Changes to a minibinder against omega-amidase

The target was omega-amidase from Digenea, possibly a single domain of it, with the sequence: MNLFPCSDSSVGLRYQVVLKNYFVGTTLSVKMLRLALLQMFVGADKTANIKRASELISRAVSEHSPHLVCLPECFTSPIGAKYFGPYAETVPNGPSCQMLSDAAKSHKIWLVGGSIPERGPDGKLYNCCATYNPDGELVGLYRKLHLFDIDIPGNLKELSSFFQ

The starting design was a minibinder of 66 residues: MKVEITKTDKGIAIFNFTLDDDTDESLEDQLKEIRKAVEEYSKDLKIQAQTLFRVFVYALLILFLN

Folding the sequences together gives this model.
């Protein structure tokens, strides 16, 4: 089963072209990357879900020393339309993003925050993925309203448009 | 490139991507291997492929653009 709705060859070609253009003639400075992908139980208590995610990140770091950690989609909210709205937060100032920032900084890791329900300033609900660097800074923000909207700060905007 | 995957019974999957000093693989082939490994594993996870793909964009930029 293909898990990429738009994972056809044209998307892959654009990805390869952009990376090829950036990496021509460069030598890798890092010989090894360790990635941790996390799966967790998601219950009805958002605060408990956030704490569970924080503890799972800590365990992954303690046991495996990863450079990059990724949480699952909707790690704060059970699946279902009735949960998405009540569980929504502002980004980046809500409790989930505060935990992500603190975890990335304290563990000195790159952290992809899976996704969480977000209440945008327009009042609409988004499925939001926030990414933090090892200093606890927000370096990537992807927001989906069942449309392909992108809000990526910094110098990664051009590259991200190729992966839509 | 070498890819080693370790699954735990605690919900942690570890991918080790190791690059040989003397590899003759192109950058394009290495990226294809990384994508293939993640896609194959993600079939068993409740993580949307789009999210994982964007995660790997950031991971690769970290590794290759230092």
């Amino acid at each position: 089963m293909n898990l990429f709705p738009c994972s056809d060859s044209s998307v892959g070609l654009r990805y390869q072209v952009v990376l090829k253009n950036y990496f021509v003639g460069t030598t890798l400075s890092v010989k090894m990357l360790r990635l941790a992908l996390l799966q967790m139980f998601v219950g009805a208590d958002k605060t408990a879900n956030i704490k569970r995610a924080s503890e799972l990140i800590s365990r992954a770091v303690s046991e495996h020393s990863p450079h990059l950690v990724c949480l699952p989609e909707c790690f704060t909210s059970p699946i279902g339309a009735k949960y998405f709205g009540p569980y929504a937060e502002t980004v980046p100032n809500g409790p989930s993003c505060q935990m992500l920032s603190d975890a990335a900084k304290s563990h000195k890791i790159w952290l992809v925050g899976g996704s969480i329900p977000e209440r945008g300033p327009d009042g609409k609900l988004y499925n939001c993925c926030a990414t933090y660097n090892p200093d606890g800074e927000l370096v990537g923000l992807y927001r989906k309203l069942h449309l392909f909207d992108i809000d990526i700060p910094g110098n990664l905007k051009e590259l991200s448009s190729f992966f839509q | 490139m070498k890819v080693e995957i370790t699954k735990t019974d605690k919900g942690i999957a570890i991918f080790n991507f190791t690059l040989d000093d003397d590899t003759d693989e192109s950058l394009e082939d290495q990226l294809k291997e990384i994508r293939k490994a993640v896609e194959e594993y993600s079939k068993d996870l409740k993580i949307q492929a789009q999210t994982l793909f964007r995660v790997f964009v950031y991971a690769l930029l970290i590794l290759f653009l230092n």

All structures and changes in binding described here were computed, and none was measured.

The first variant carried I62->K in the binder's second helix, where the isoleucine lay against target W110. The change was predicted to be tolerated, and the starting design remained the current lead. The lysine found no lasting partner, but the binder shifted, bringing its N16 against target M32 and its F56 against target L68. These contacts may have made up for the loss.

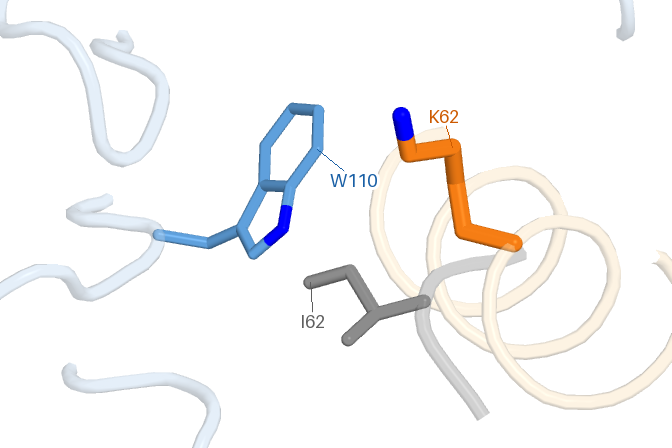
I62->K beside target W110, with the old side chain in gray, the new one in orange and target residues in blue. Dashes in these pictures mark polar contacts in a single prediction; the text goes by what most predictions agree on, which may be fewer bonds.

In the first helix, L45->V shortened a side chain that touched target L37 and Q39. Predicted affinity was about the same, and the change was not kept. The valine only grazed Q39, and binder E28 left target Q16 as the pose moved. At this stage the leucine's contacts apparently contributed little.

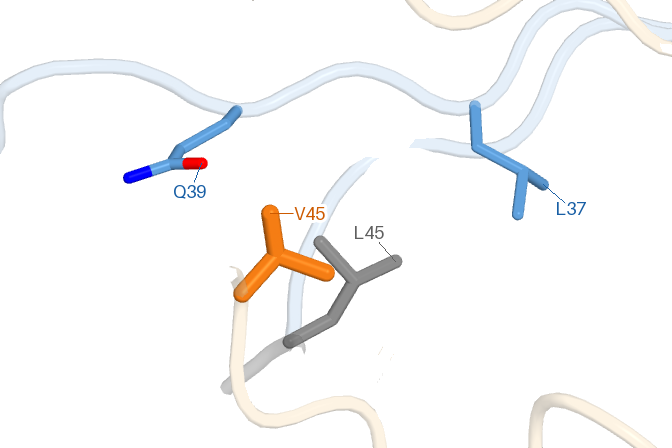
L45->V with target L37 and Q39.

L31->I, also in the first helix, altered a residue that just brushed target L19. This variant was expected to bind about as well as the starting design, which stayed in place. The isoleucine met L19 just as lightly, and some contacts elsewhere were exchanged. A swap between similar hydrophobic residues probably mattered little at so marginal a contact.

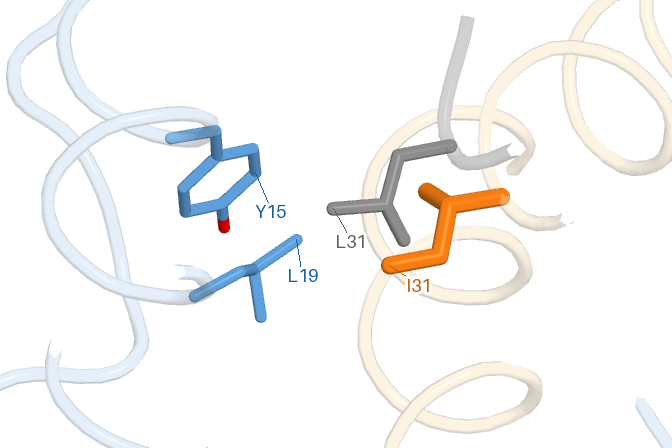
L31->I near target Y15 and L19.

N16->Q lay in the binder's second strand, which paired with a target strand through backbone hydrogen bonds. The asparagine formed a hydrogen bond with target R34. Predicted affinity was higher, and the variant became the current lead. The glutamine kept that bond and also reached target M32. In the adjusted pose, binder K46 formed a backbone hydrogen bond with target E73 and binder I47 met target L37, although binder K10 approached the like charge of target R59. The extra methylene plausibly added nonpolar contact while preserving the amide's role.

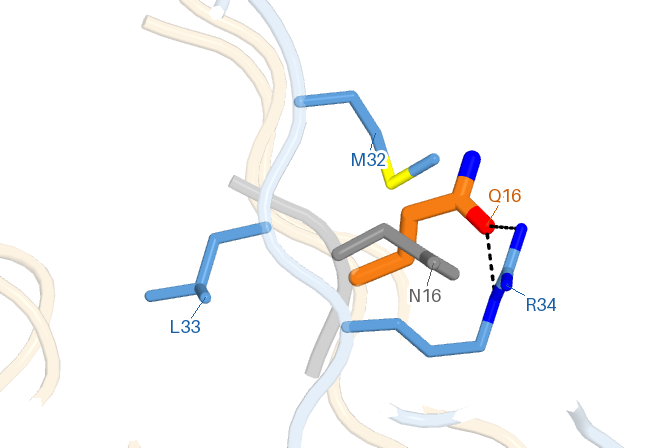
N16->Q with target M32, L33 and R34.

Next door, F15->L replaced a ring that rested on target L35 and L37, at a position whose backbone bonded to L35. The change was predicted to be tolerated but was not carried forward. The leucine retained the backbone bond and the contact with L37, losing the packing against L35. This suggested that an aromatic ring was not essential here.

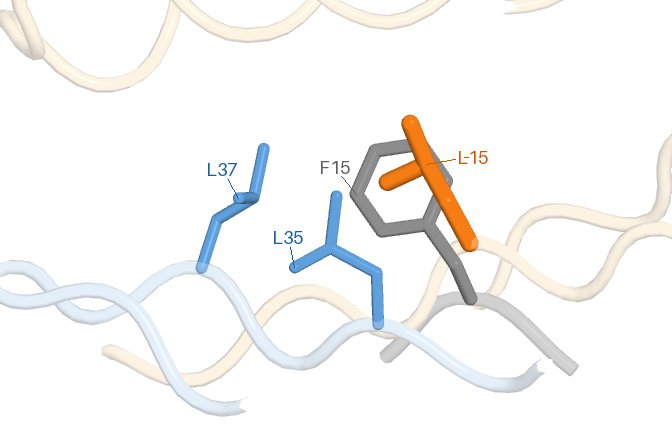
F15->L with target L35 and L37.

The next variant combined Q16->A + K46->F + I62->E. In the current lead, binder Q16 engaged target M32 and R34, loop residue K46 bonded to the backbone of target E73, and I62 touched target L33, H67, L68 and W110. The combination was predicted to destabilize the complex and was dropped. The alanine kept only M32, the phenylalanine had no consistent contact, and the glutamate kept only W110. Lost hydrogen bonds and a charge beside a largely hydrophobic patch were both plausible costs, but their effects could not be separated.

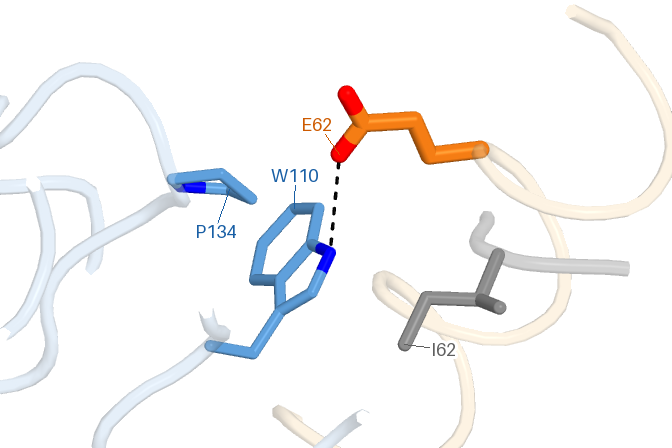
I62->E with target W110 and P134, the old binder superimposed on the new pose.

F15->M + D21->L + F64->L involved the strand, a loop and the second helix. Binder F15 lay on target L35 and L37, D21 formed a salt bridge with target K31, and F64 touched target F23 and L28. This variant was expected to be a stronger binder, and all three changes entered the current lead. The methionine preserved the contacts at position 15. L21 gave up the salt bridge for contact with target F23 and a backbone hydrogen bond with target S29, while L64 sat among target Y22, F23 and K31. The binder also resettled, bringing its L52 against target L35 and C70. Hydrophobic packing around F23 may have helped, though no single change could be credited.

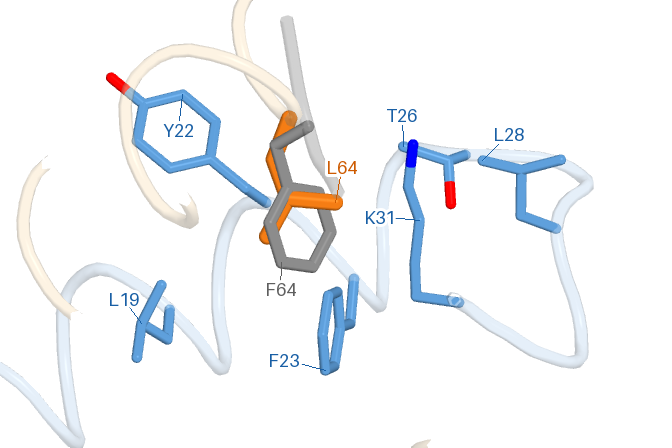
F64->L with nearby target residues, including Y22, F23, L28 and K31.

In the loop between the binder's helices, Q48->R replaced a glutamine that leaned on target E73. The change was predicted to be advantageous and joined the current lead. The arginine lay against target Y142, with no salt bridge to E73, so its reach may have mattered more than its charge. Elsewhere, binder D44 gained a hydrogen bond involving the backbone with target Q39, and binder L45 reached target C70. The hydrogen bonds from binder Q16 to target R34 and from binder K46 to target E73 were lost.

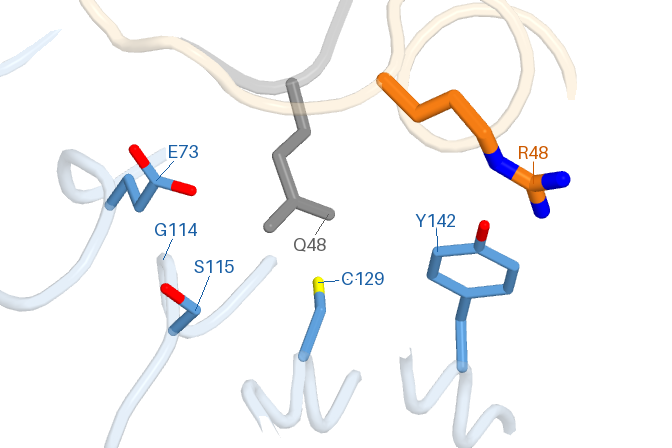
Q48->R with target E73, G114, S115, C129 and Y142.

Q50->G removed a side chain, early in the second helix, that only skimmed target C6 and S7. Predicted affinity was much lower, and the current lead was retained. The glycine made faint contact with target F4, and the recently gained contacts of binder D44 and L45 disappeared. The glutamine's own contacts hardly explained so large an effect. Glycine favors a flexible backbone and may have loosened the helix.

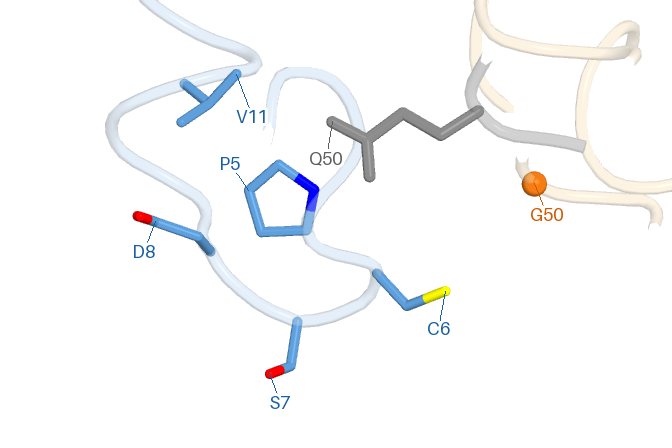
Q50->G near target P5, C6, S7, D8 and V11.

Another variant joined I14->V + Y41->F + Q50->G. Strand residue I14 touched target R34, A36 and H64, while Y41 in the first helix grazed target L37, and Q50 grazed target C6 and S7. The set was predicted to be strongly damaging and was discarded. In a shifted pose, the valine reached only H64, the phenylalanine pressed on L37, and the glycine had no regular partner. Since Q50->G had been very costly alone, this result said little about the other two changes.

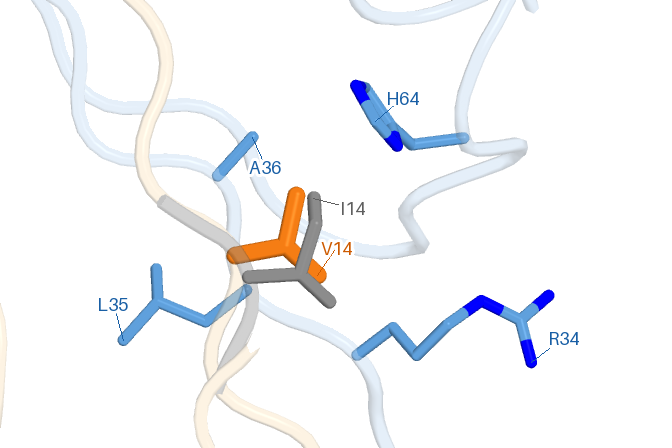
I14->V with target R34, L35, A36 and H64, the old binder overlaid on the new pose.

G11->N added a side chain at the start of the pairing strand, where the glycine's backbone bonded to that of target Q39. The variant was expected to be a much weaker binder and was set aside. The asparagine kept that bond, added another to the Q39 backbone and touched target L56. These local gains did not explain the outcome. The binder moved, however, which suggested that making room for a side chain disturbed the wider fit.

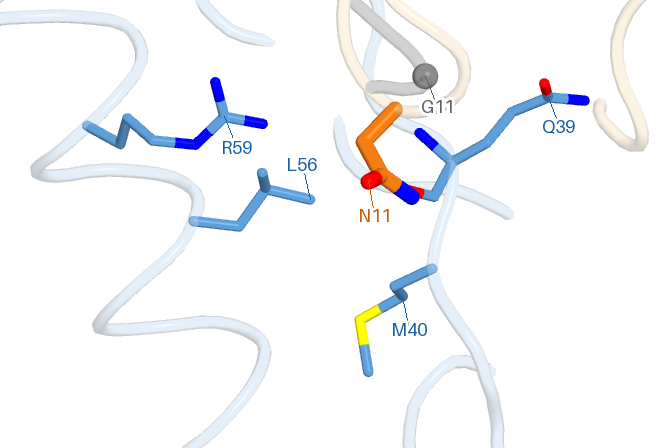
G11->N with target Q39, M40, L56 and R59.

Within the second helix, L52->P replaced a leucine nestled among target L35, L68, C70 and V112. The change was predicted to destabilize the complex greatly, so the leucine stayed. The proline touched target C129 and Y142 instead, and binder M15 lost its packing against target L35 as the pose changed. Proline lacks the amide hydrogen used in helical bonding, so it probably distorted the helix as well as vacating a hydrophobic site.

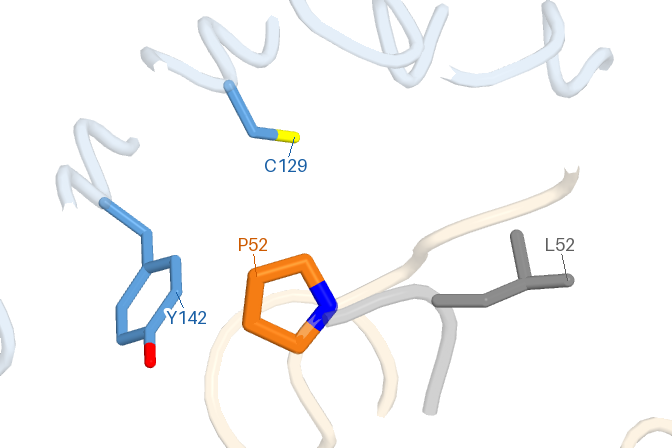
L52->P with target C129 and Y142, the old binder superimposed on the new pose.

Farther along that helix, A59->T enlarged a residue that sat against target W110. Predicted affinity fell sharply, and the change was rejected. The threonine touched both W110 and target L33, with the overall pose preserved. The contacts offered no clear explanation. A branched, polar side chain may have fitted this hydrophobic spot poorly, and threonine is also less favorable in helices than alanine.

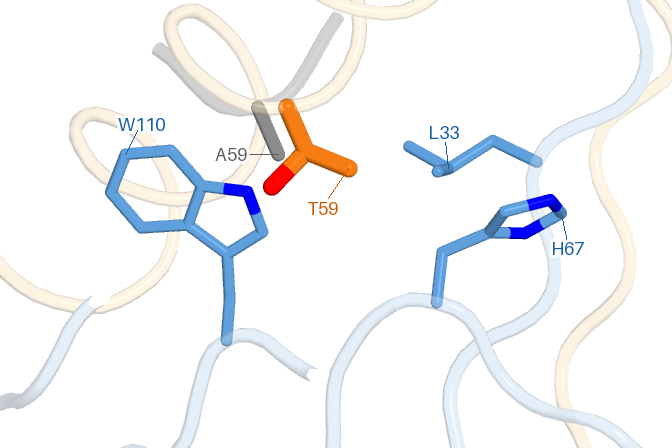
A59->T with target L33, H67 and W110.

L19->V + Q50->G + L52->P paired a strand change with two helix changes. Binder L19 bonded to the backbone of target K31, Q50 lightly met target C6 and S7, and L52 lay among target L35, L68, C70 and V112. The result was expected to be a far weaker binder than the current lead, which stood. The valine kept the backbone bond, the glycine brushed target E73, and the proline moved to target E73, G114 and C129. Each helix change had been damaging alone, so the valine's effect remained unknown.

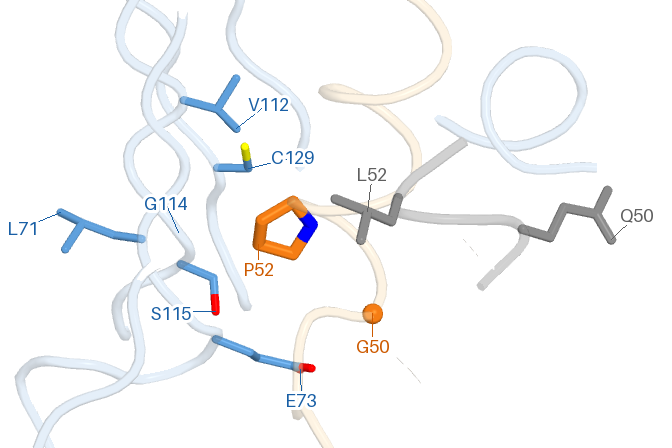
L52->P + Q50->G with target residues including E73, V112, G114 and C129, the old binder overlaid on the new pose.

Y41->F was then made alone, removing the hydroxyl from a first-helix residue in slight contact with target L37. It was predicted to be highly damaging and was not adopted. The phenylalanine settled more fully on L37, but the binder shifted, its M15 losing L37 and its D44 losing the bond to target Q39. The hydroxyl may have helped hold this region in position, although no contact of its own with the target accounted for that.

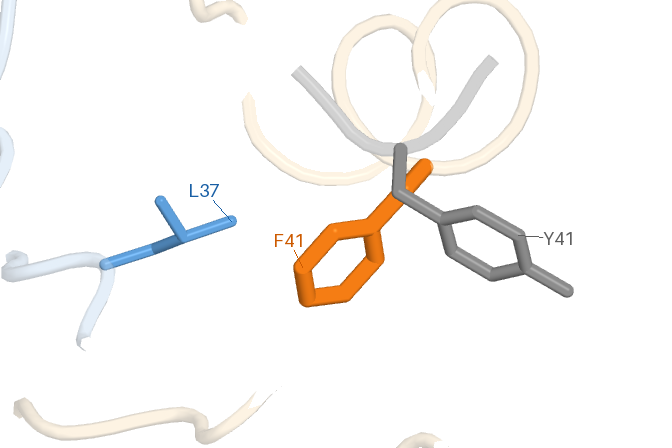
Y41->F beside target L37.

Also in the first helix, L27->Q changed a residue that lay across L19, K20 and F23 of a target helix. Predicted affinity was far lower, and the leucine was retained. The glutamine held only F23, and neighboring binder E28 lost target Q16 in the altered pose. A polar amide was probably a poor match for the surface formed by a leucine, an aromatic ring and the aliphatic stem of a lysine.

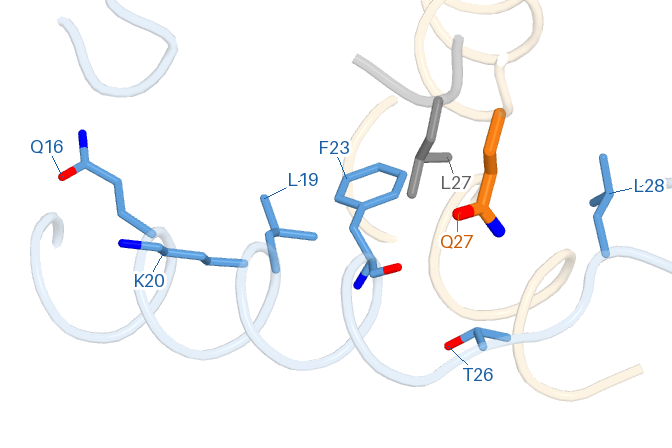
L27->Q with target residues including Q16, L19, K20 and F23.

F56->W placed a larger ring in the second helix, where the phenylalanine contacted target L33 and L68. It was predicted to destabilize the complex severely, leaving the current lead unchanged. The tryptophan made no persistent target contact, the binder moved, and its M15 no longer packed against target L35. The indole was probably too bulky for the space that the phenyl ring had occupied.

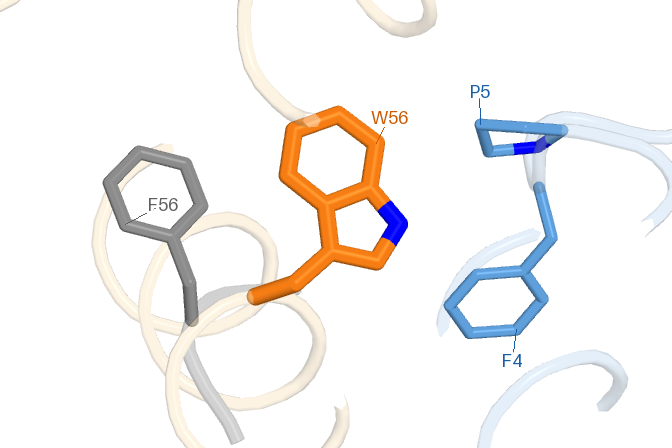
F56->W with target F4 and P5, the old binder superimposed on the new pose.

The best design overall carried F15->M + N16->Q + D21->L + Q48->R + F64->L. Its predicted affinity was far higher than that of the starting design, and its interface was modelled with confidence. Its sequence was: MKVEITKTDKGIAIMQFTLDLDTDESLEDQLKEIRKAVEEYSKDLKIRAQTLFRVFVYALLILLLN

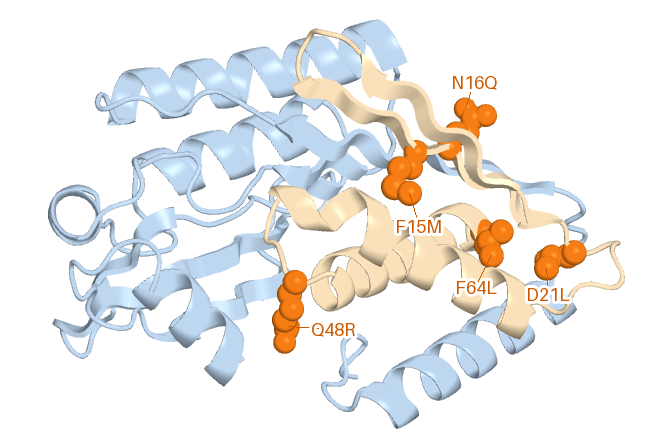
The whole final complex, with the target in pale blue, the binder in pale orange and the side chains that differ from the start as orange spheres.

Taken together, the predictions favored a binder that paired a strand with the target and covered the neighboring hydrophobic surfaces with helices. Binder positions 11, 13, 15, 17, 19 and 21 formed backbone hydrogen bonds with target Q39, L37, L35, L33, K31 and S29, respectively. Along that strand, glycine was preferred to asparagine at 11, and glutamine to asparagine at 16. Isoleucines at 12 and 14 supplied packing, and position 15 accepted several sizable hydrophobic residues.

In the binder's helices, the predictions favored leucine at 27 against target L19 and F23, leucine at 52 among target L35, L68, C70 and V112, phenylalanine at 56 against target L33 and L68, and a small alanine at 59 beside target W110. Arginine suited loop position 48 near target Y142, and leucines at 21 and 64 near target F23 were favored as a set with methionine at 15. Binder Y41 and Q50 were worth keeping despite their scant contacts, whereas positions 31, 45 and 62 each tolerated a substitution, at least in the starting design.

The changes to avoid were glycine or proline early in the second helix, polar replacements at 27 and 59, added bulk at 11 and 56, and loss of the hydroxyl at 41. Several of these added local contacts while lowering predicted affinity, so a new contact had to be judged together with the fit of the whole binder.